The target is the bacterial protein uL18, a component of the large ribosomal subunit. Its binding site is a face of beta strands bordered by loops, with exposed aromatic side chains and several positive charges.

Target sequence: MTKNINRKYKVSNKIKAVSKKPRLVVFRSNKEIYAQIVDIDGKILASASSLKTSGKNKTLAAKDVGVYLAEQAKSKKITDIVFDRRCYKYHGRIAALAEGARSAGLNF

The starting design is a 67-residue minibinder: GEDDEPTPFDSMSYEERARFLRNQIENAESPRLARRFARLLRRYKAAGERMSPAEFQRLFMRVIASQ

Predicted structure:
């Protein structure tokens, strides 16, 4: 047993080390998906959950969360963000949320 | 698998998770939601590192689902 963590994943040494753009962070459970857009200080700029998207299909609900989140962000003049997908596989509900957010005008 | 996936909380320290909850309290859309996050923060402080990141996320998501 030794290090099996990707050391290349640490970006502290790169010239482009830290984006000042807000981050879109996704949280999920078996039943729900929730996302926030936060600034570098952790202040929440926008948020959305699948509670109000009681669709039958979880993937469609995730897309709707992305759309709603993007609409909130745009009302505050925020369109350029970093999508934080580093802790999730980019497929299923995570990808659907990202697709919804892009379709509604977020750039990432 | 689904249970194997890391969460955003896996890469956070104790202090970062506590700060995350303080931000949720400050930004809560209702006093009831703020109180729920405050209770979670107190529970987290009492448990410290005994509360795993996965449990932290489950409890956080339970608060979200209760709104």
């Amino acid at each position: 047993m030794t290090k099996n963590i990707n050391r290349k994943y640490k970006v502290s040494n790169k010239i482009k080390a830290v984006s000042k753009k807000p981050r879109l962070v996704v949280f999920r459970s078996n039943k729900e998906i929730y996302a926030q857009i936060v600034d570098i200080d952790g202040k929440i700029l926008a948020s959305a959950s699948s509670l109000k998207t009681s669709g039958k299909n979880k993937t469609l609900a995730a897309k709707d969360v992305g759309v709603y989140l993007a609409e909130q962000a745009k009302s505050k003049k925020i369109t350029d963000i970093v999508f934080d997908r580093r802790c999730y596989k980019y497929h299923g509900r995570i990808a659907a949320l990202a697709e919804g957010a892009r379709s509604a005008g977020l750039n990432f | 698998g689904e249970d194997d996936e890391p969460t955003p909380f896996d890469s956070m320290s104790y202090e970062e998770r506590a700060r995350f909850l303080r931000n949720q309290i400050e930004n809560a859309e209702s006093p009831r939601l703020a109180r729920r996050f405050a209770r979670l923060l107190r529970r987290y402080k009492a448990a410290g590192e005994r509360m795993s990141p996965a449990e932290f996320q489950r409890l956080f998501m339970r608060v979200i689902a209760s709104q």

The binder covers the target's Phe27 with Pro8 and Phe9 from its opening loop, Phe20 from helix 1, and Phe60 and Met61 from helix 3. Helix 3 also lies against the target's Tyr34. The structures and binding changes described here are a model's predictions, not measurements. Each new design is made from, and compared with, the best so far, called the working design.

## Design 1

What happens when binder helix 1 takes Phe20Tyr and Gln24Ile? Predicted affinity falls sharply. Phe20 rests on target Phe27, and Gln24 hydrogen bonds to target Gln36. Tyrosine may push a hydroxyl into a nonpolar contact, while the isoleucine side chain cannot hydrogen bond. The variant has no reliable placement, so either could be responsible.

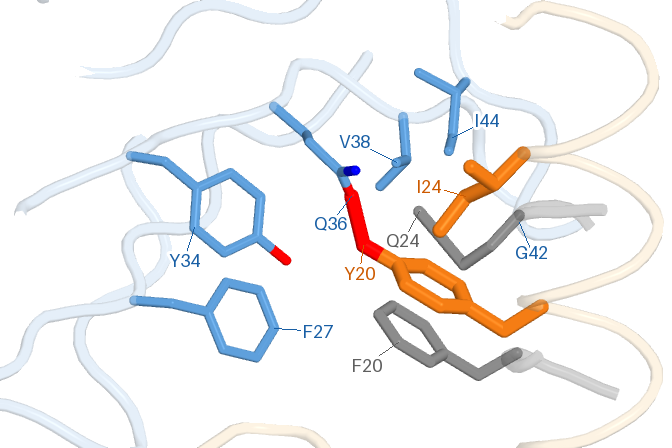
Phe20Tyr and Gln24Ile near target Phe27, Tyr34 and Gln36, with old side chains gray, new ones orange and target residues blue. In every panel, a dashed line is a polar contact in that particular model; the discussion ignores those that don't recur across predictions.

## Design 2

How do two loop edits, Thr7Lys and Gln67Lys, fare? The design ranks far lower. Thr7 only grazes target Cys87, and Gln67 lies against target Leu51. Where the lysines would sit is uncertain, but added positive charge may be unwelcome at an already basic site.

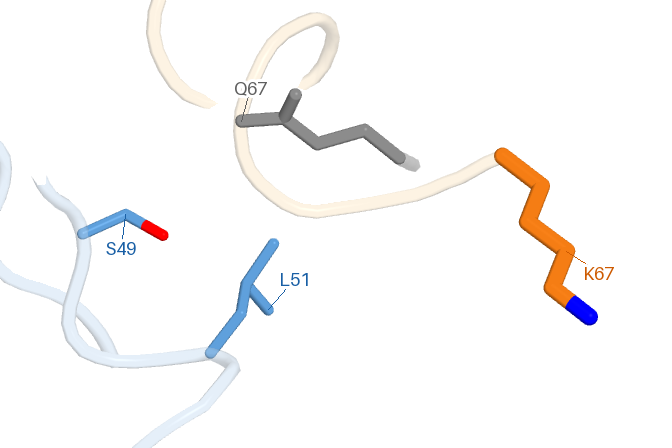
Gln67Lys near target Ser49 and Leu51, overlaid on the working design's pose.

## Design 3

What about Glu5Asn and Pro8Ser in the opening loop? Predicted affinity decreases steeply, and no clear binding arrangement emerges. Glu5 forms a salt bridge with target Arg28, while Pro8 nestles among target Val25, Phe27, Cys87 and Tyr88. Small, polar serine probably replaces neither proline's nonpolar surface nor its stiffening of the loop, though its effect is not isolated.

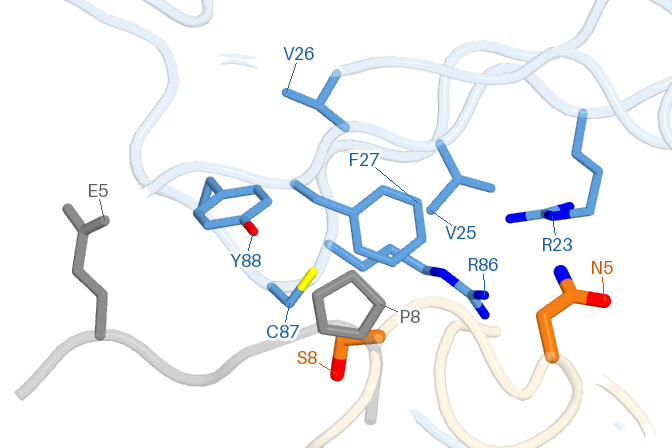
Pro8Ser and Glu5Asn overlaid on the working design's pose, with target Val25, Phe27, Cys87 and Tyr88.

## Design 4

How does that loop respond to Glu5Phe and Pro6Ile? The design comes out behind in the prediction. Hydrophobic side chains replace the glutamate paired with target Arg28 and the proline touching target Cys87. Their own contacts cannot be trusted, but losing a proline may loosen the loop.

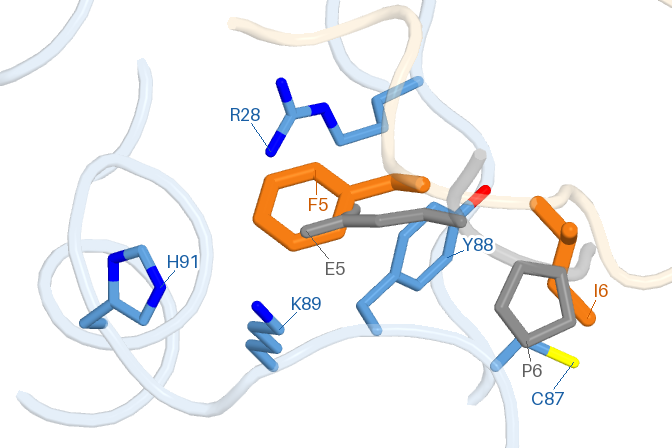
Glu5Phe and Pro6Ile beside target Arg28, Cys87 and Tyr88.

## Design 5

What follows from the loop edits Phe9Leu and Glu29Asp? Predicted affinity falls a long way, leaving the binder's position unclear. In the working design Phe9 meets target Phe27, whereas Glu29 has no steady partner. That makes the lost aromatic ring the likelier cause, since leucine is hydrophobic but lacks a broad, flat face.

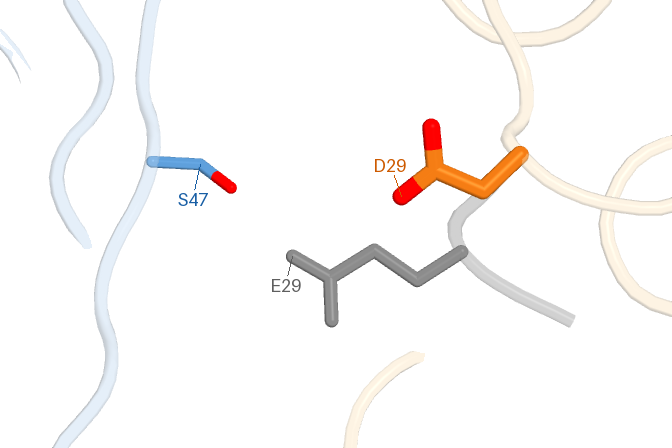
Glu29Asp with target Ser47.

## Design 6

Where do Arg19Gln in helix 1 and Gln57Leu in helix 3 leave the design? It ranks lower, without a dependable pose. Arg19 touches target Asp41 and hydrogen bonds to its backbone, and Gln57 bonds to the backbone of target Arg28. Glutamine has less reach than arginine and leucine has no polar tip, so both links may suffer.

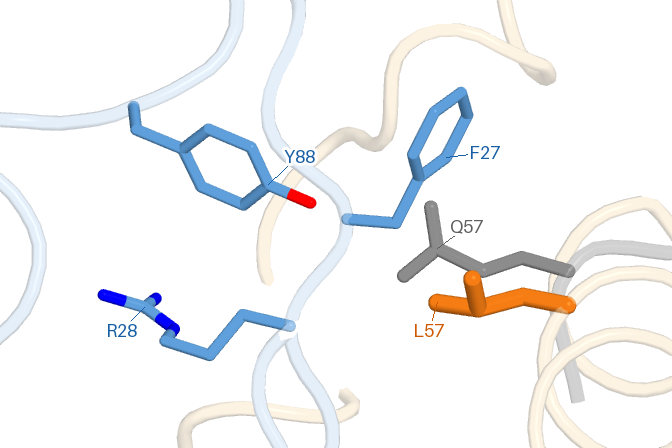
Gln57Leu near target Phe27, Arg28 and Tyr88.

## Design 7

What do Pro6Met in the loop and Phe60Leu in helix 3 do? Predicted affinity decreases greatly. Pro6 touches target Cys87, and Phe60 spans target Phe27 and Tyr34. The new contacts are unresolved, but leucine may be too small to cover both rings, and methionine may make the loop more flexible.

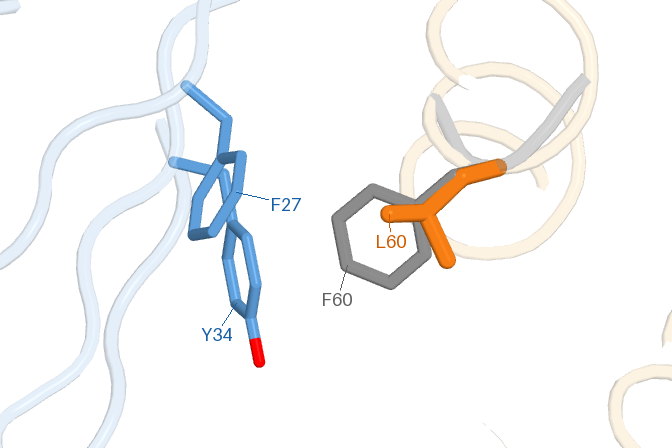
Phe60Leu with target Phe27 and Tyr34, superimposed on the working design's pose.

## Design 8

And if Pro6Met is paired with Gln57Glu? This design comes out far behind in the prediction and cannot be placed reliably. Besides altering the contact with target Cys87, it swaps the amide that bonds to the backbone of target Arg28 for a carboxylate, which cannot donate a hydrogen bond. Either change could explain the loss.

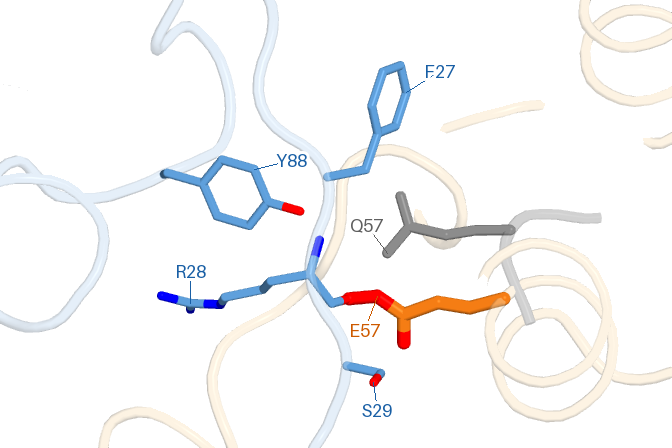
Gln57Glu beside target Phe27, Arg28 and Ser29.

## Design 9

What comes of Glu5Arg in the loop and Ala65Val in helix 3? Predicted affinity stays about level, and the starting sequence remains the working design. The salt bridge from Glu5 disappears, and Arg5 sits near the like charges of target Arg28 and Arg93. Meanwhile, Val65 meets target Glu32, where alanine only brushed target Leu51, and binder Met61 gains contact with target Ile33. Perhaps the extra packing offsets the repulsion, or perhaps that salt bridge contributes little.

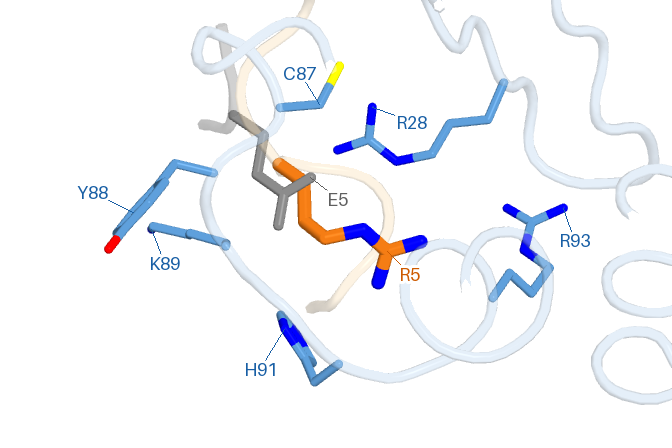
Glu5Arg with target Arg28, Lys89 and Arg93.

## Design 10

How do Gln24Met in helix 1 and Leu40Met in helix 2 fare? Predicted affinity rises, and both edits enter the working design. Position 24 trades its hydrogen bond to target Gln36 for packing against target Tyr34, and methionine's flexible, sulfur-containing chain suits an aromatic neighbor. Position 40 has no lasting target contact before or after, so Met24 is the more plausible contributor, although neither edit is tested alone.

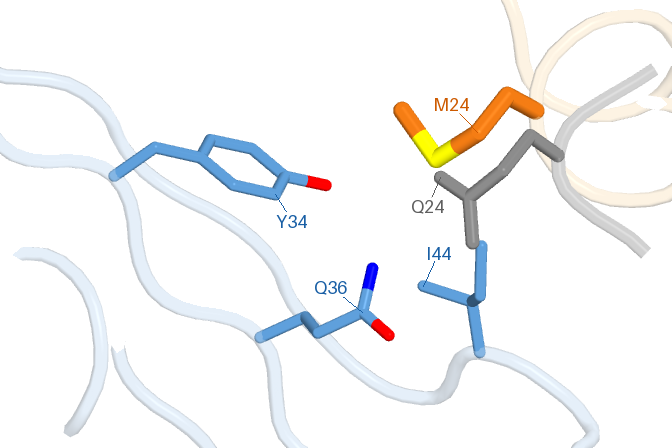
Gln24Met near target Tyr34, Gln36 and Ile44.

## Design 11

What is the effect of Phe20Asp in helix 1 with Ile64Thr in helix 3? The design ranks far lower and has no convincing pose. Phe20 covers target Phe27, and Ile64 leans on target Tyr34. Both replacements are smaller and more polar, so they probably shield those rings poorly.

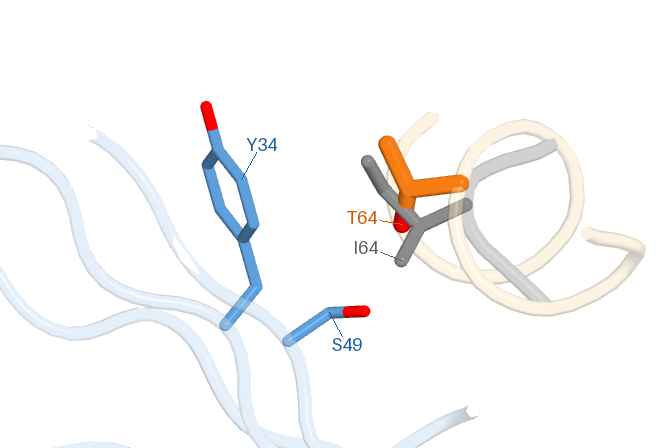
Ile64Thr near target Tyr34 and Ser49, overlaid on the working design's pose.

## Design 12

What about Glu5Lys in the loop and Asn27Asp in helix 1? Predicted affinity falls heavily, and the new contacts are uncertain. Glu5 pairs with target Arg28, while binder Asn27 rests against target Ile44. Since design 9 tolerates a positive charge at position 5, suspicion leans toward placing aspartate's charge beside a nonpolar isoleucine.

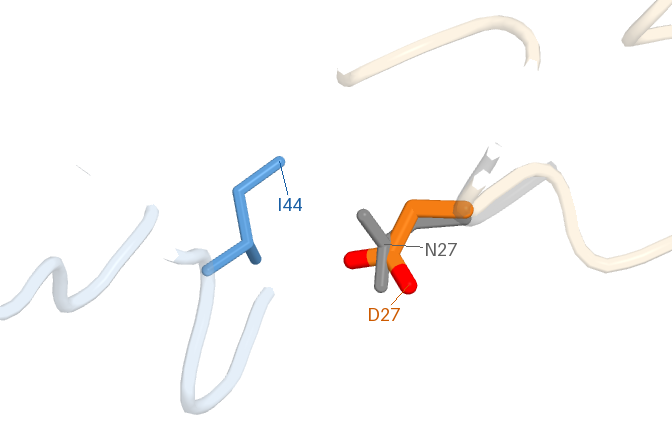
Asn27Asp with target Ile44, superimposed on the working design's pose.

## Design 13

How does the loop edit Glu2Leu combine with Phe60Leu? The pair comes out far behind in the prediction, with no settled placement. Leucine cannot keep Glu2's salt bridges to target Arg28 and Arg93, and the ring spanning target Phe27 and Tyr34 is gone again. Both designs carrying Phe60Leu lose heavily, which points toward that ring without proving its role.

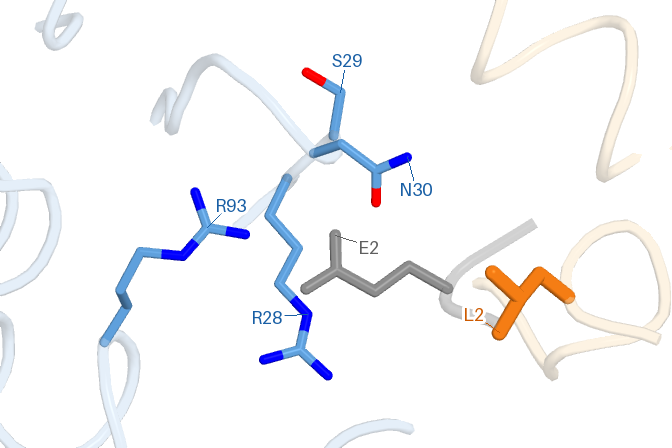
Glu2Leu near target Arg28, Asn30 and Arg93, overlaid on the working design's pose.

## Design 14

What happens when Phe20Asp joins Gln57Glu? Predicted affinity decreases sharply. One carboxylate replaces the ring against target Phe27, and another replaces the amide bonded to the backbone of target Arg28. The variant's pose is unreliable, but both charges would probably be costly to remove from water.

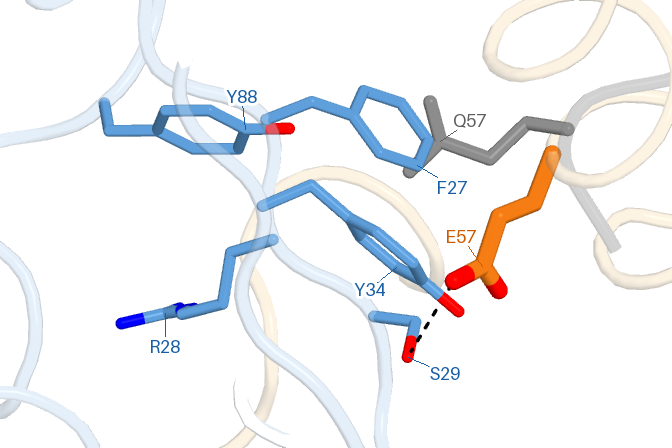
Gln57Glu with target Phe27, Arg28 and Tyr34.

## Design 15

Where do Ile64Thr and Gln67Glu, at the binder's C-terminal end, lead? The design ranks much lower, and its binding arrangement is unclear. Ile64 lies against target Tyr34 and Gln67 against target Leu51. Less hydrocarbon and more charge plausibly make a poor match for these largely nonpolar partners.

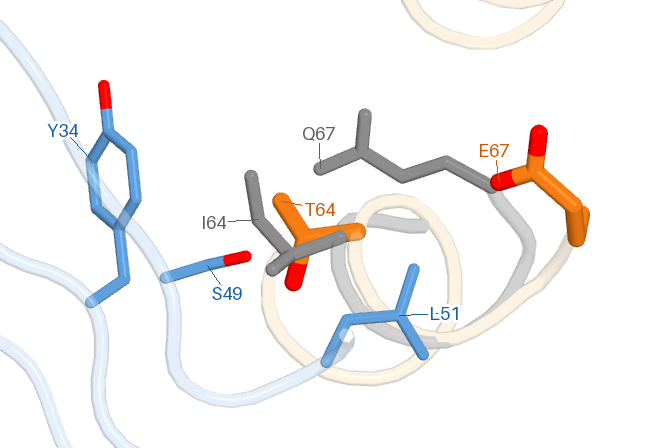
Ile64Thr and Gln67Glu overlaid on the working design's pose, with target Tyr34, Ser49 and Leu51.

## Design 16

How does the opening loop take Pro8Val and Phe9Met? Predicted affinity falls steeply. Pro8 fits among target Val25, Phe27, Cys87 and Tyr88, with Phe9 also on target Phe27. The replacements remain hydrophobic yet yield no trustworthy pose, suggesting that ring shape or loop rigidity matters here.

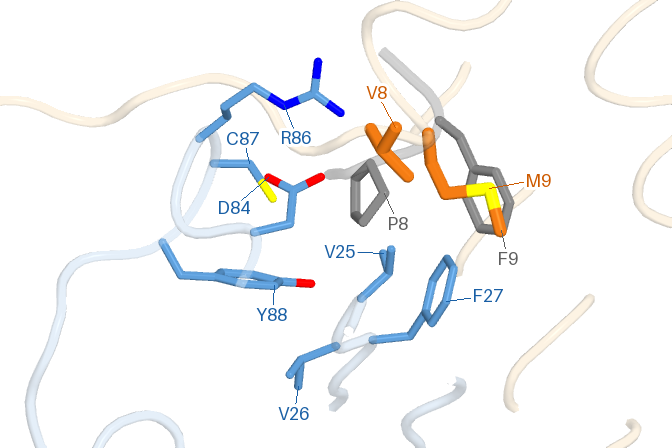
Pro8Val and Phe9Met beside target Val25, Phe27, Cys87 and Tyr88.

## Design 17

What do Glu2Tyr in the loop and Gln57Asn in helix 3 bring? Predicted affinity increases, and this becomes the working design. Tyr2 gives up glutamate's salt bridges to target Arg28 and Arg93 and only skims target Asn30. Asn57 retains the hydrogen bond to the backbone of target Arg28. A shorter amide may hold that bond with less loss of freedom, but the contacts do not clearly explain the gain.

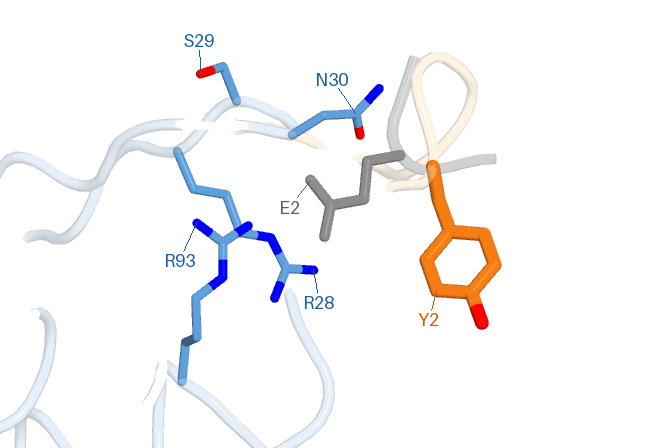
Glu2Tyr near target Arg28, Asn30 and Arg93.

## Design 18

What follows from Asn27His in helix 1 and Arg42Glu in helix 2? The design comes out ahead in the prediction, and both edits are kept. Like asparagine, His27 rests on target Ile44, perhaps offering more surface with its ring. Binder position 42 makes no steady target contact in either form, though its charge reversal might favor a basic target from a distance. The two effects cannot be separated.

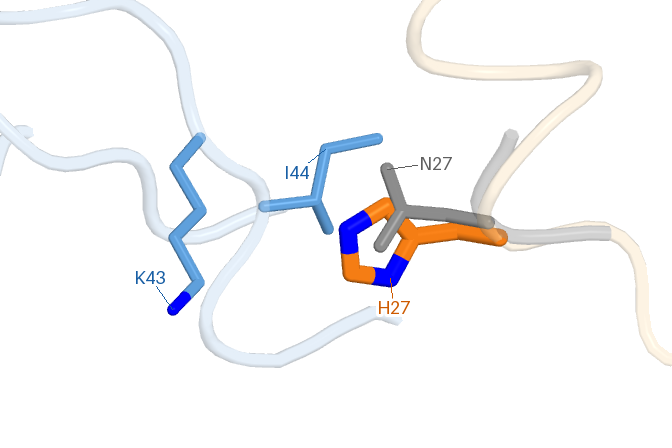
Asn27His beside target Lys43 and Ile44.

## What the predictions favor

Design 18 is the best overall: GYDDEPTPFDSMSYEERARFLRNMIEHAESPRLARRFARMLERYKAAGERMSPAEFNRLFMRVIASQ

It carries Glu2Tyr, Gln24Met, Asn27His, Leu40Met, Arg42Glu and Gln57Asn, and ranks far higher than the start, with a confidently predicted interface. In this complex, binder Tyr2 rests on target Asn30 and binder Glu29 forms a salt bridge with target Lys52. Met24 is no longer among the main contacts, so its role remains uncertain.

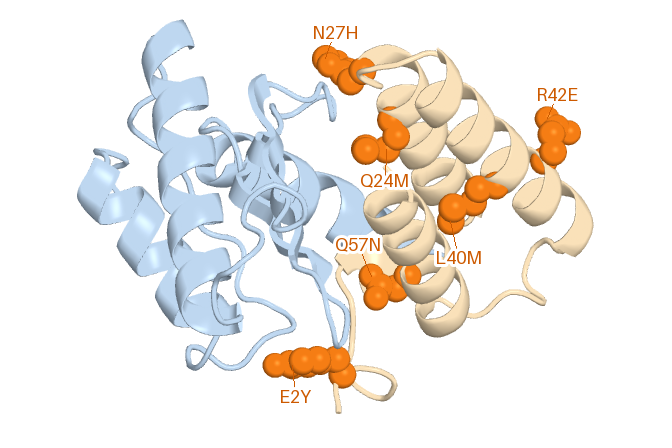
The final complex, with the target pale blue, the binder pale orange and side chains that differ from the start as orange spheres.

The predictions favor close nonpolar coverage of the target's Phe27 and Tyr34. On the binder, that means proline at 8, phenylalanines at 9, 20 and 60, and isoleucine at 64. Met61 also lies across both rings, though it is never edited. Around this core, the favored binder has a neutral amide at 57 for the backbone of target Arg28, histidine at 27 against target Ile44, and glutamine at 67 against target Leu51. It also has methionine at 24 and keeps the unedited Asn23 bonded to the backbone of target Gly42. The salt bridges from binder positions 2 and 5 appear more negotiable.

Because the edits come in pairs, lessons about single positions are inferences. Still, the predictions argue against shrinking the core side chains or making them polar, replacing the opening loop's prolines, removing the amide at 57, and putting aspartate at 27 or either charge at 67. Although this site is basic, they favor shape and nonpolar fit over added negative charge wherever the binder meets its aromatic rings.